# Tuning a nanobody against stage 0 sporulation protein A

The target, stage 0 sporulation protein A (possibly a single domain of it): MRARTRDFLRSLNIGPWLIGFNMLGDAIDAAEGQHSGGLIGCYDYLSGKYGRDRKRLDDDIRRAVGIAWREQCHVMEKVMGRPLNRPPSPKDFIYAAAEYLNQIEEEEMMN

The starting binder, a nanobody: DVQLVESGGGLVQAGGSLGLSCAASGTIFRVIGMGWYRQAPGKQREMVATSLSVGLTDYADSAKGRFTISRDNAKNTVYLQMNSLKPEDTAVYYCNYKTYDPSDTDYNYWGQGTQVTVSS

Backbone model:
């Protein structure tokens, strides 16, 4: 995963102690610049890379997202751009995170 | 080794403004976040403002609308602009850097503090 994506996940208290950490970071990197239909292809790529079926991948990522929502809800709401009364789905989080990181990169380039 | 040096504290009348800065020196691998905390006599240290490395900022309710955190990543410096100061803002202000190393070990660095005193 990219260093910026690692910093982003660490800011949400998502780190290497979570099984889904590396898979989630790679999913965010793969989603950057992709269209909304790319998560299935992203999960196929990750399934091959990690030797883990798509259900296990989704469960591991969902667990990491759930912990971040519980522990860093305020930060996660800023990323998602809306209030969160429950954890966001892995799909919604991955695309929101990728979009957020793209926006930060554009702002840094303009400065 | 990392050292943090705060500056900009002092005495100001209520309604006034102060700008704090905190420069980090030494080798930093990656920064998770930077922040300002304060401790008044007889109270616990409390968060005032934080800036995560990914650009997200947060403020204590008592600081919202009056204080602005900013940073200069090229200089490893974090700032706190404090406006509309109140006597209740009197405290020692500490900067904090949260970092991690290549082994994913977390570190918290704290400055020595700078006194801010707001007279009525």
């Amino acid at each position: 995963m990219r260093a910026r994506t690692r910093d982003f996940l660490r800011s949400l208290n998502i780190g290497p102690w979570l099984i889904g950490f590396n898979m989630l970071g790679d999913a965010i990197d793969a989603a950057e610049g992709q269209h909304s239909g790319g998560l299935i292809g992203c999960y196929d790529y990750l399934s091959g890379k990690y030797g883990r079926d798509r259900k296990r991948l989704d469960d591991d990522i969902r667990r990491a997202v759930g912990i971040a929502w519980r522990e860093q809800c305020h930060v996660m709401e800023k990323v998602m751009g809306r209030p969160l009364n429950r954890p966001p789905s892995p799909k919604d989080f991955i695309y929101a995170a990728a979009e957020y990181l793209n926006q930060i990169e554009e702002e840094e380039m303009m400065n | 080794d990392v050292q943090l040096v705060e500056s900009g504290g002092g005495l100001v009348q209520a309604g006034g403004s102060l700008g704090l800065s905190c420069a980090a020196s030494g080798t930093i691998f990656r920064v998770i976040g930077m922040g300002w905390y304060r401790q008044a006599p007889g109270k616990q240290r409390e968060m005032v403002a934080t800036s995560l490395s990914v650009g997200l900022t947060d403020y204590a309710d008592s600081a919202k609308g009056r204080f602005t955190i900013s940073r200069d990543n090229a200089k490893n410096t974090v700032y706190l602009q404090m406006n509309s100061l109140k006597p209740e803002d009197t405290a020692v202000y500490y900067c904090n850097y949260k970092t991690y190393d290549p082994s994913d070990t977390d570190y918290n660095y704290w400055g020595q503090g700078t006194q801010v005193t707001v007279s009525s």

The site is mostly helical. It includes a charged stretch around target R6, D7 and R10, a loop bearing P16, and a more hydrophobic patch of F8, V75 and Y100, with H74 and K78 nearby. The binder's CDR1 and CDR3 meet the charged stretch, while CDR2 covers the patch.

Every structure and binding effect here is computed; none is measured. Numbering runs sequentially along each chain rather than by an antibody scheme. Swaps are always in the binder, and both chains have a Y100.

## Step 1: D58Q/K98R/D106E

In CDR2, D58 lies against target H74 and hydrogen-bonds to it. In CDR3, K98 has no steady partner and D106 pairs with target R10. The variant's predicted interface is better than the starting one.

Q58 moves onto target V75, R98 hydrogen-bonds to target N13 and the R10 backbone, and E106 adds packing to its salt bridge. Arginine's extra donors plausibly help, though the credit cannot be divided. All three swaps carry forward.

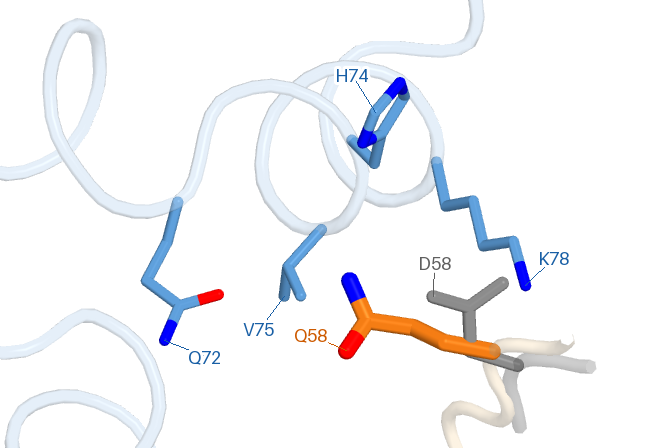
D58Q beside target Q72, H74, V75 and K78, with the old side chain gray, the new one orange and target residues blue. These views use one predicted model apiece and draw its polar contacts as dashes; the text follows the consensus of the predictions, so the two can differ.

## Step 2: V54I/Y100R

V54 rests on target D7 and F8, with a backbone hydrogen bond to target Y100. The binder's Y100 lies against target R6 and R10 and hydrogen-bonds to D7. The modelled complex binds far less tightly than the best design so far.

No reliable pose emerges. I suspect R100, which would bring positive charge up against two target arginines.

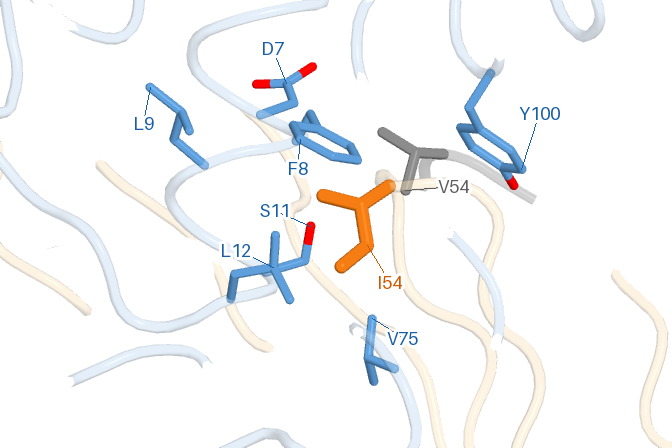
V54I, overlaid on the earlier design's pose, near target D7, F8, S11 and Y100.

## Step 3: V54R/T57W/R98D

V54 sits on target D7 and F8, T57 makes a backbone hydrogen bond to target K78, and R98 engages target R10 and N13. When these swaps are introduced, predicted binding is greatly weakened.

The binder's placement becomes uncertain. R54 would push a charge into a hydrophobic spot, and aspartate cannot replace R98 as a donor; either could be responsible.

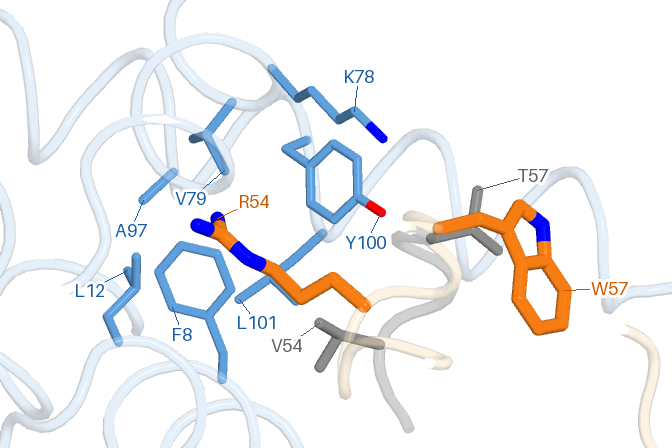
V54R and T57W, overlaid on the earlier pose, among target F8, K78, V79 and Y100.

## Step 4: Q58T/Y100W/E106D

Q58 contacts target V75, binder Y100 spans target R6, D7 and R10, and E106 pairs with R10. Relative to the best design so far, the expected affinity drops sharply.

There is no trustworthy pose to inspect. D106 worked in the starting model, so suspicion leans toward the shorter T58 or the bulkier W100, which lacks tyrosine's hydroxyl.

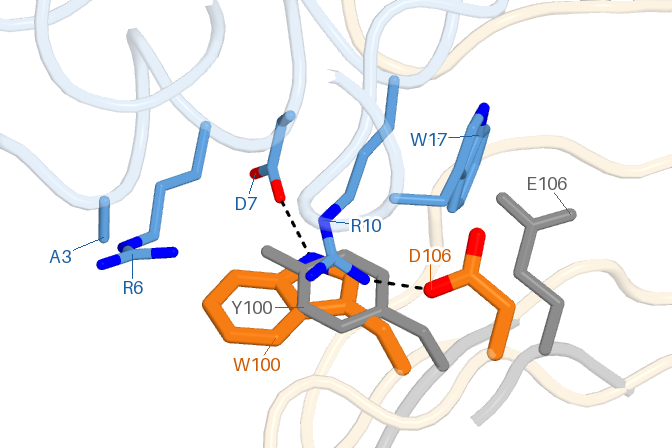
Y100W and E106D beside target R6, D7, R10 and W17.

## Step 5: Y100A/D104E

Binder Y100 and D104 share target R6 and R10. D104 forms salt bridges to both, hydrogen-bonds to the R10 backbone and touches target P16. With these swaps, the binder is predicted to hold the target far less firmly.

The model cannot settle on an arrangement. Glutamate preserves the charge, whereas alanine discards both ring and hydroxyl, making Y100A the likelier cause.

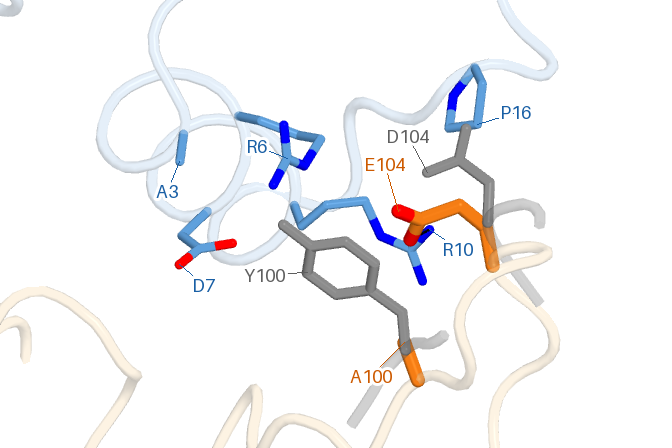
Y100A and D104E near target R6, D7, R10 and P16.

## Step 6: V54I/D104E

V54 lies on target D7 and F8, and D104 bridges target R6 and R10. Together, the swaps shift predicted binding favorably.

I54 keeps valine's contacts and reaches target S11, E104 retains its bridges and adds packing on R6, and binder R30 now presses against target D7. An extra carbon apiece seems to fill space without changing the chemistry. Both swaps are kept, which strengthens the case against the position 100 changes in steps 2 and 5.

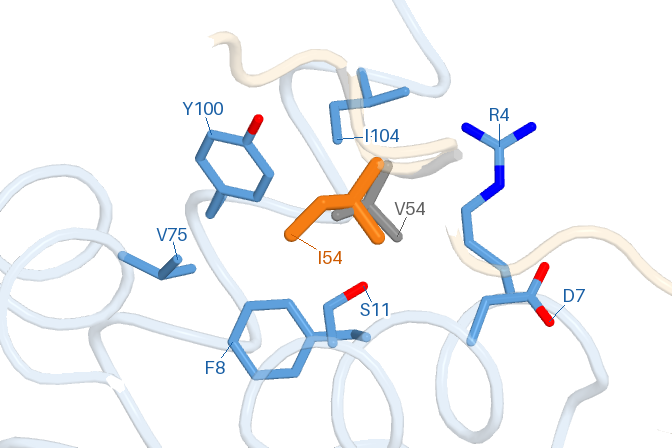
V54I among target R4, D7, F8, S11 and Y100.

## Step 7: L52V/S53D/Q58K

L52 leans on target V75, S53 grazes target D7, and Q58 now only brushes the surface around target Q72 and K78. The computed interface is far worse than that of the best design so far.

No dependable pose results. D53 and K58 would each approach a like charge, and valine shortens the reach of position 52, so there are several candidate causes.

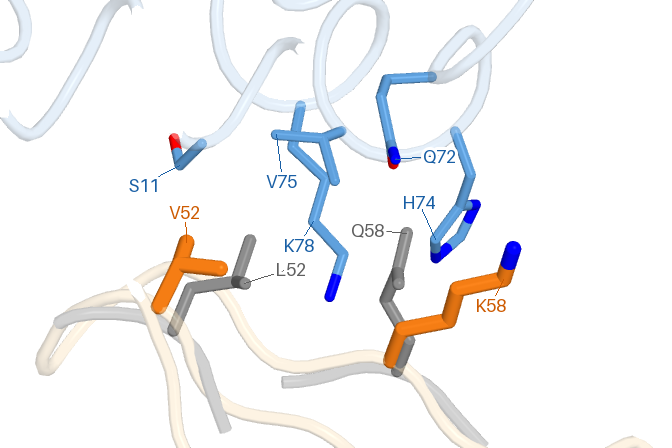
L52V and Q58K near target S11, Q72, V75 and K78.

## Step 8: I32N/G55N

I32, in CDR1, sits against target R10 and S11, while G55 hardly meets target Y100. This complex is expected to bind much less tightly.

The docking is unresolved. N32 would make a nonpolar contact polar, and losing glycine may strain the CDR2 turn, but neither effect is isolated.

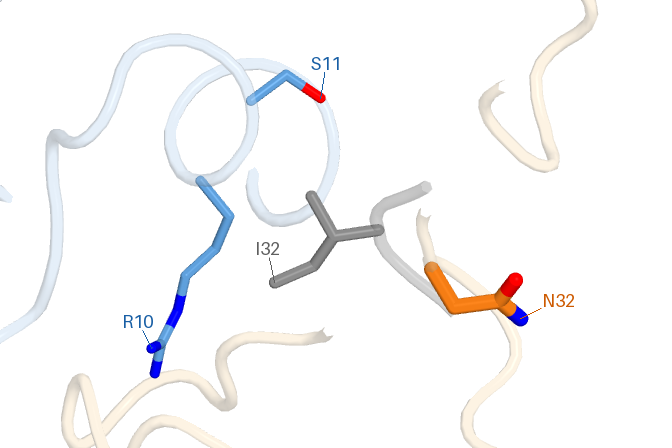
I32N, overlaid on the earlier pose, beside target R10 and S11.

## Step 9: L52Y/T57W

L52 contacts target V75, and T57 holds target K78 through a backbone hydrogen bond. When both become aromatic, predicted binding improves.

Y52 lies on target S11 and hydrogen-bonds to Q72, while W57 rests against K78, whose long aliphatic stem suits an indole. Binder L56 leaves K78 for target F8, V75 and V79, and binder I32 lets go of S11. The gain may come as much from reseating L56 as from the rings themselves. Both swaps carry forward.

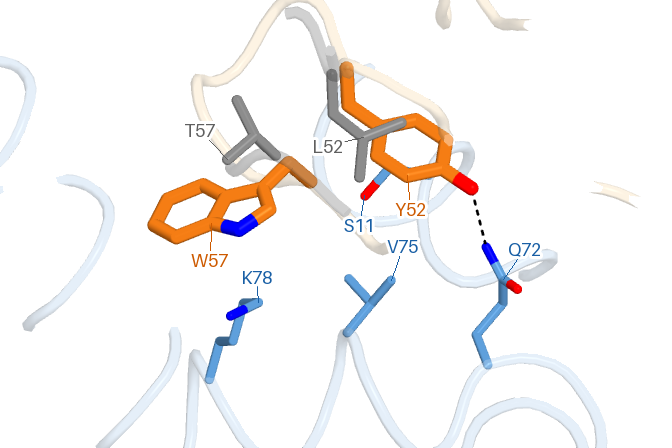
L52Y and T57W with target S11, Q72, V75 and K78.

## Step 10: L56W/E104L

L56 now nestles among target F8, V75, V79 and Y100, and E104 bridges target R6 and R10. The modelled affinity falls far below that of the best design so far.

No convincing complex forms. Tryptophan may be too large for the leucine's niche, and L104 cannot make salt bridges.

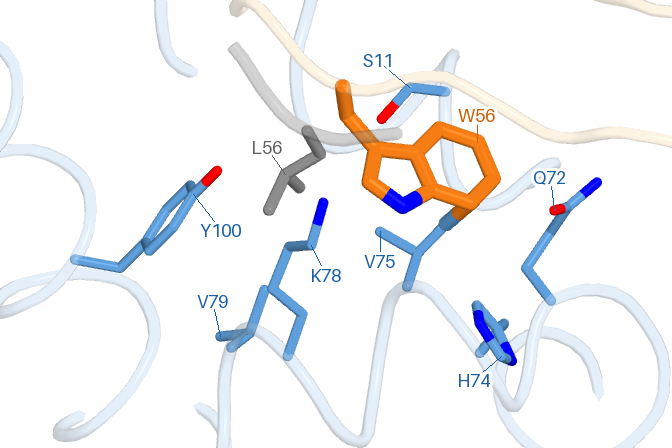
L56W near target V75, K78, V79 and Y100.

## Step 11: Y52Q/L56F/W57Q

Y52 engages target S11 and Q72, L56 fills the hydrophobic patch, and W57 covers target K78. With this trio, the binder's predicted hold is much looser.

Q52 only skims S11, Q57 finds no lasting partner, and F56 touches V75 and K78 but loses target F8, V79 and Y100. Binder Q58 also loses V75 and a hydrogen bond it had made to Q72. Although I32 regains S11, CDR2 appears to have come unseated.

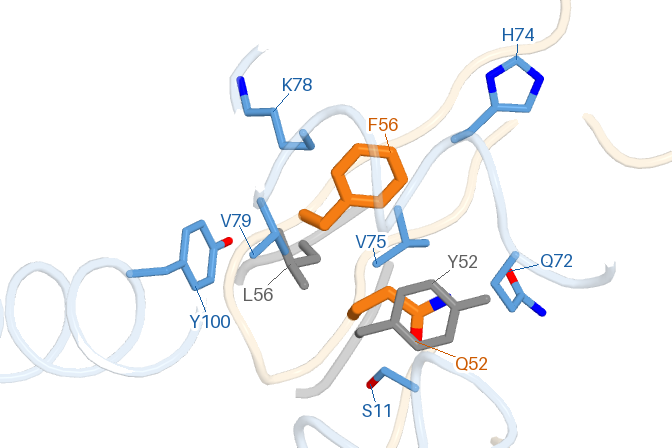
Y52Q and L56F near target S11, Q72, V75 and K78.

## Step 12: Y52F/L56V/R98A

Y52 hydrogen-bonds to target Q72, L56 lies in the patch around target F8, and R98 bonds to target N13 and the R10 backbone. These swaps shift computed binding very unfavorably.

The pose is too uncertain to read. Each swap removes something, whether a hydroxyl, hydrophobic reach or a guanidinium, and the losses may add up.

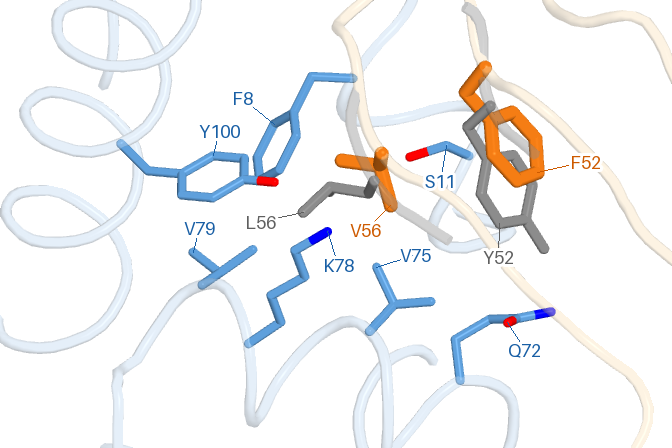
Y52F and L56V beside target F8, S11, Q72 and V75.

## Step 13: Y52H/E104Y

Y52 reaches target S11 and Q72, while E104 sits by target R6, R10 and P16. The predicted interface is far poorer than that of the best design so far.

The model offers no firm placement. Tyrosine at 104 gives up the charge facing the arginines, and histidine may fall short of Q72.

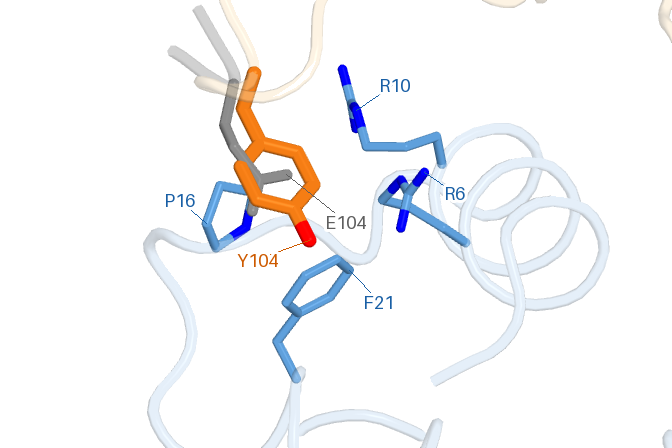
E104Y beside target R6, R10, P16 and F21.

## Step 14: R30G/Y52K/Y100I

R30 forms a salt bridge with target D7, Y52 lies on target S11, and binder Y100 meets target R6, D7 and R10. The resulting complex is modelled as binding far more weakly.

Its geometry is undetermined. Both polar links to D7 and two aromatic rings go at once, which could well explain the loss.

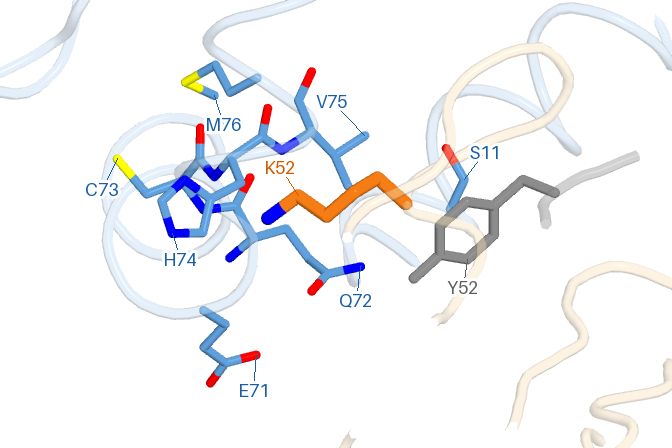
Y52K, overlaid on the earlier pose, near target S11, Q72, H74 and V75.

## Step 15: Y52T/I54K/E104D

Y52 contacts target S11 and Q72, I54 now lies among target R4, F8 and I104, and binder E104 bridges target R6 and R10. Introducing these swaps severely weakens predicted binding.

No credible pose remains. K54, like R54 earlier, would put a positive charge in largely hydrophobic surroundings, though the two shortened side chains may contribute.

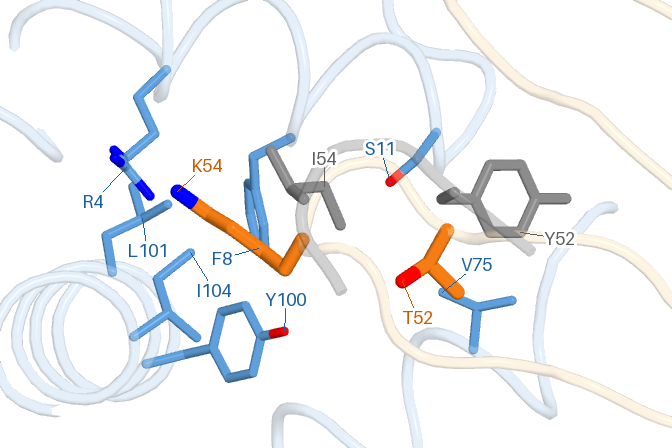
I54K and Y52T, overlaid on the earlier pose, near target R4, F8, S11 and I104.

## Step 16: R98D/E104D

R98 hydrogen-bonds to target N13 and the R10 backbone; E104 binds that backbone too, alongside its salt bridges. The expected affinity is much lower than that of the best design so far.

D98 has no stable contact. D104 keeps both bridges and target P16 but loses the backbone bond. Since aspartate served at 104 in earlier designs, R98D is the stronger suspect.

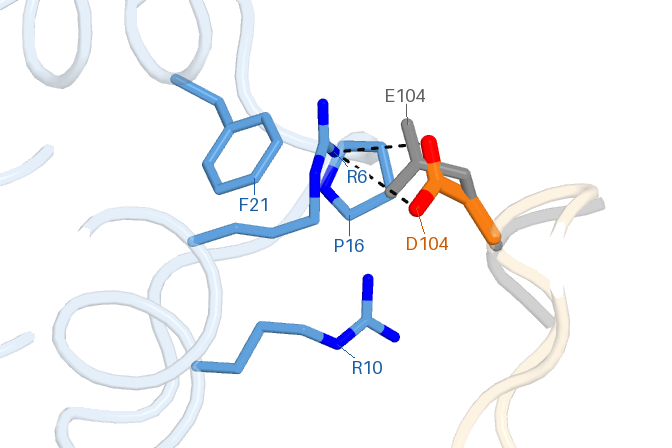
E104D beside target R6, R10, P16 and F21.

## Step 17: R30I/S53T

R30 pairs with target D7, which S53 only just touches. With these swaps, the binder is predicted to grip far less firmly.

I30 merely grazes D7, and T53 makes no consistent contact. Binder G55 gains a backbone hydrogen bond to target Y100, while Q58 loses its bond to target Q72. The missing salt bridge is the simplest explanation, though T53 may also disturb CDR2.

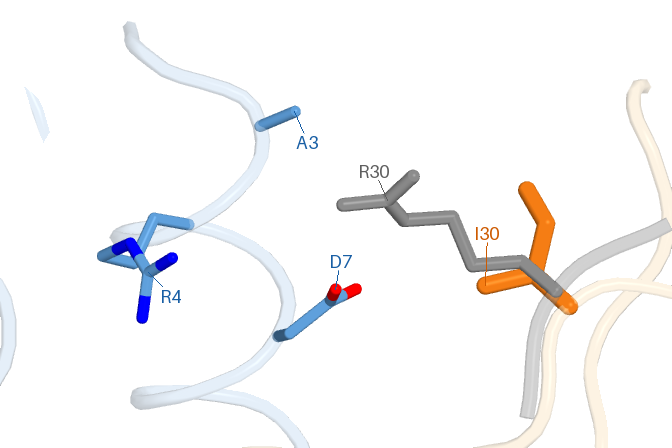
R30I near target A3, R4 and D7.

## What this target wants

The best design overall is the one from step 9, carrying L52Y/V54I/T57W/D58Q/K98R/D104E/D106E. It is predicted to bind far better than the start, with a confidently modelled interface.

Its sequence: DVQLVESGGGLVQAGGSLGLSCAASGTIFRVIGMGWYRQAPGKQREMVATSYSIGLWQYADSAKGRFTISRDNAKNTVYLQMNSLKPEDTAVYYCNYRTYDPSETEYNYWGQGTQVTVSS

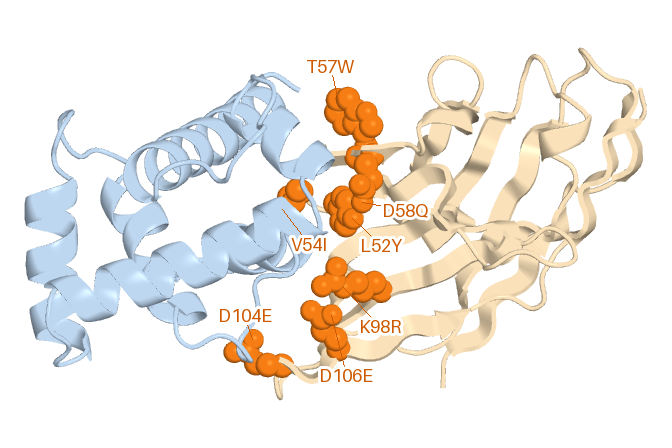
The whole final complex, with the target pale blue, the binder pale orange and side chains that differ from the start as orange spheres.

Around the charged stretch, the predictions favor complementary charges and hydrogen bonds: binder R30 against target D7, glutamate at 104 facing target R6 and R10, glutamate at 106 facing R10 and W17, and R98 donating to target N13 and the R10 backbone. Binder I32 adds packing on R10. Tyrosine is favored at binder position 100, with its ring against the arginines and a hydrogen bond to D7; every variant replacing it fares much worse.

Over the hydrophobic patch, they favor medium aliphatic side chains: I54 against target F8 and I104, and L56 among target F8, V75, V79 and Y100. At the rim, they favor Y52 and Q58 bonding to target Q72, and W57 lying on target K78.

The predictions argue against positive charge at binder position 54, resizing L56, replacing Y52, removing the acid at 104, and giving up either arginine at 30 or 98. Because every step combines swaps, these preferences are inferences from groups of changes rather than tests of single residues.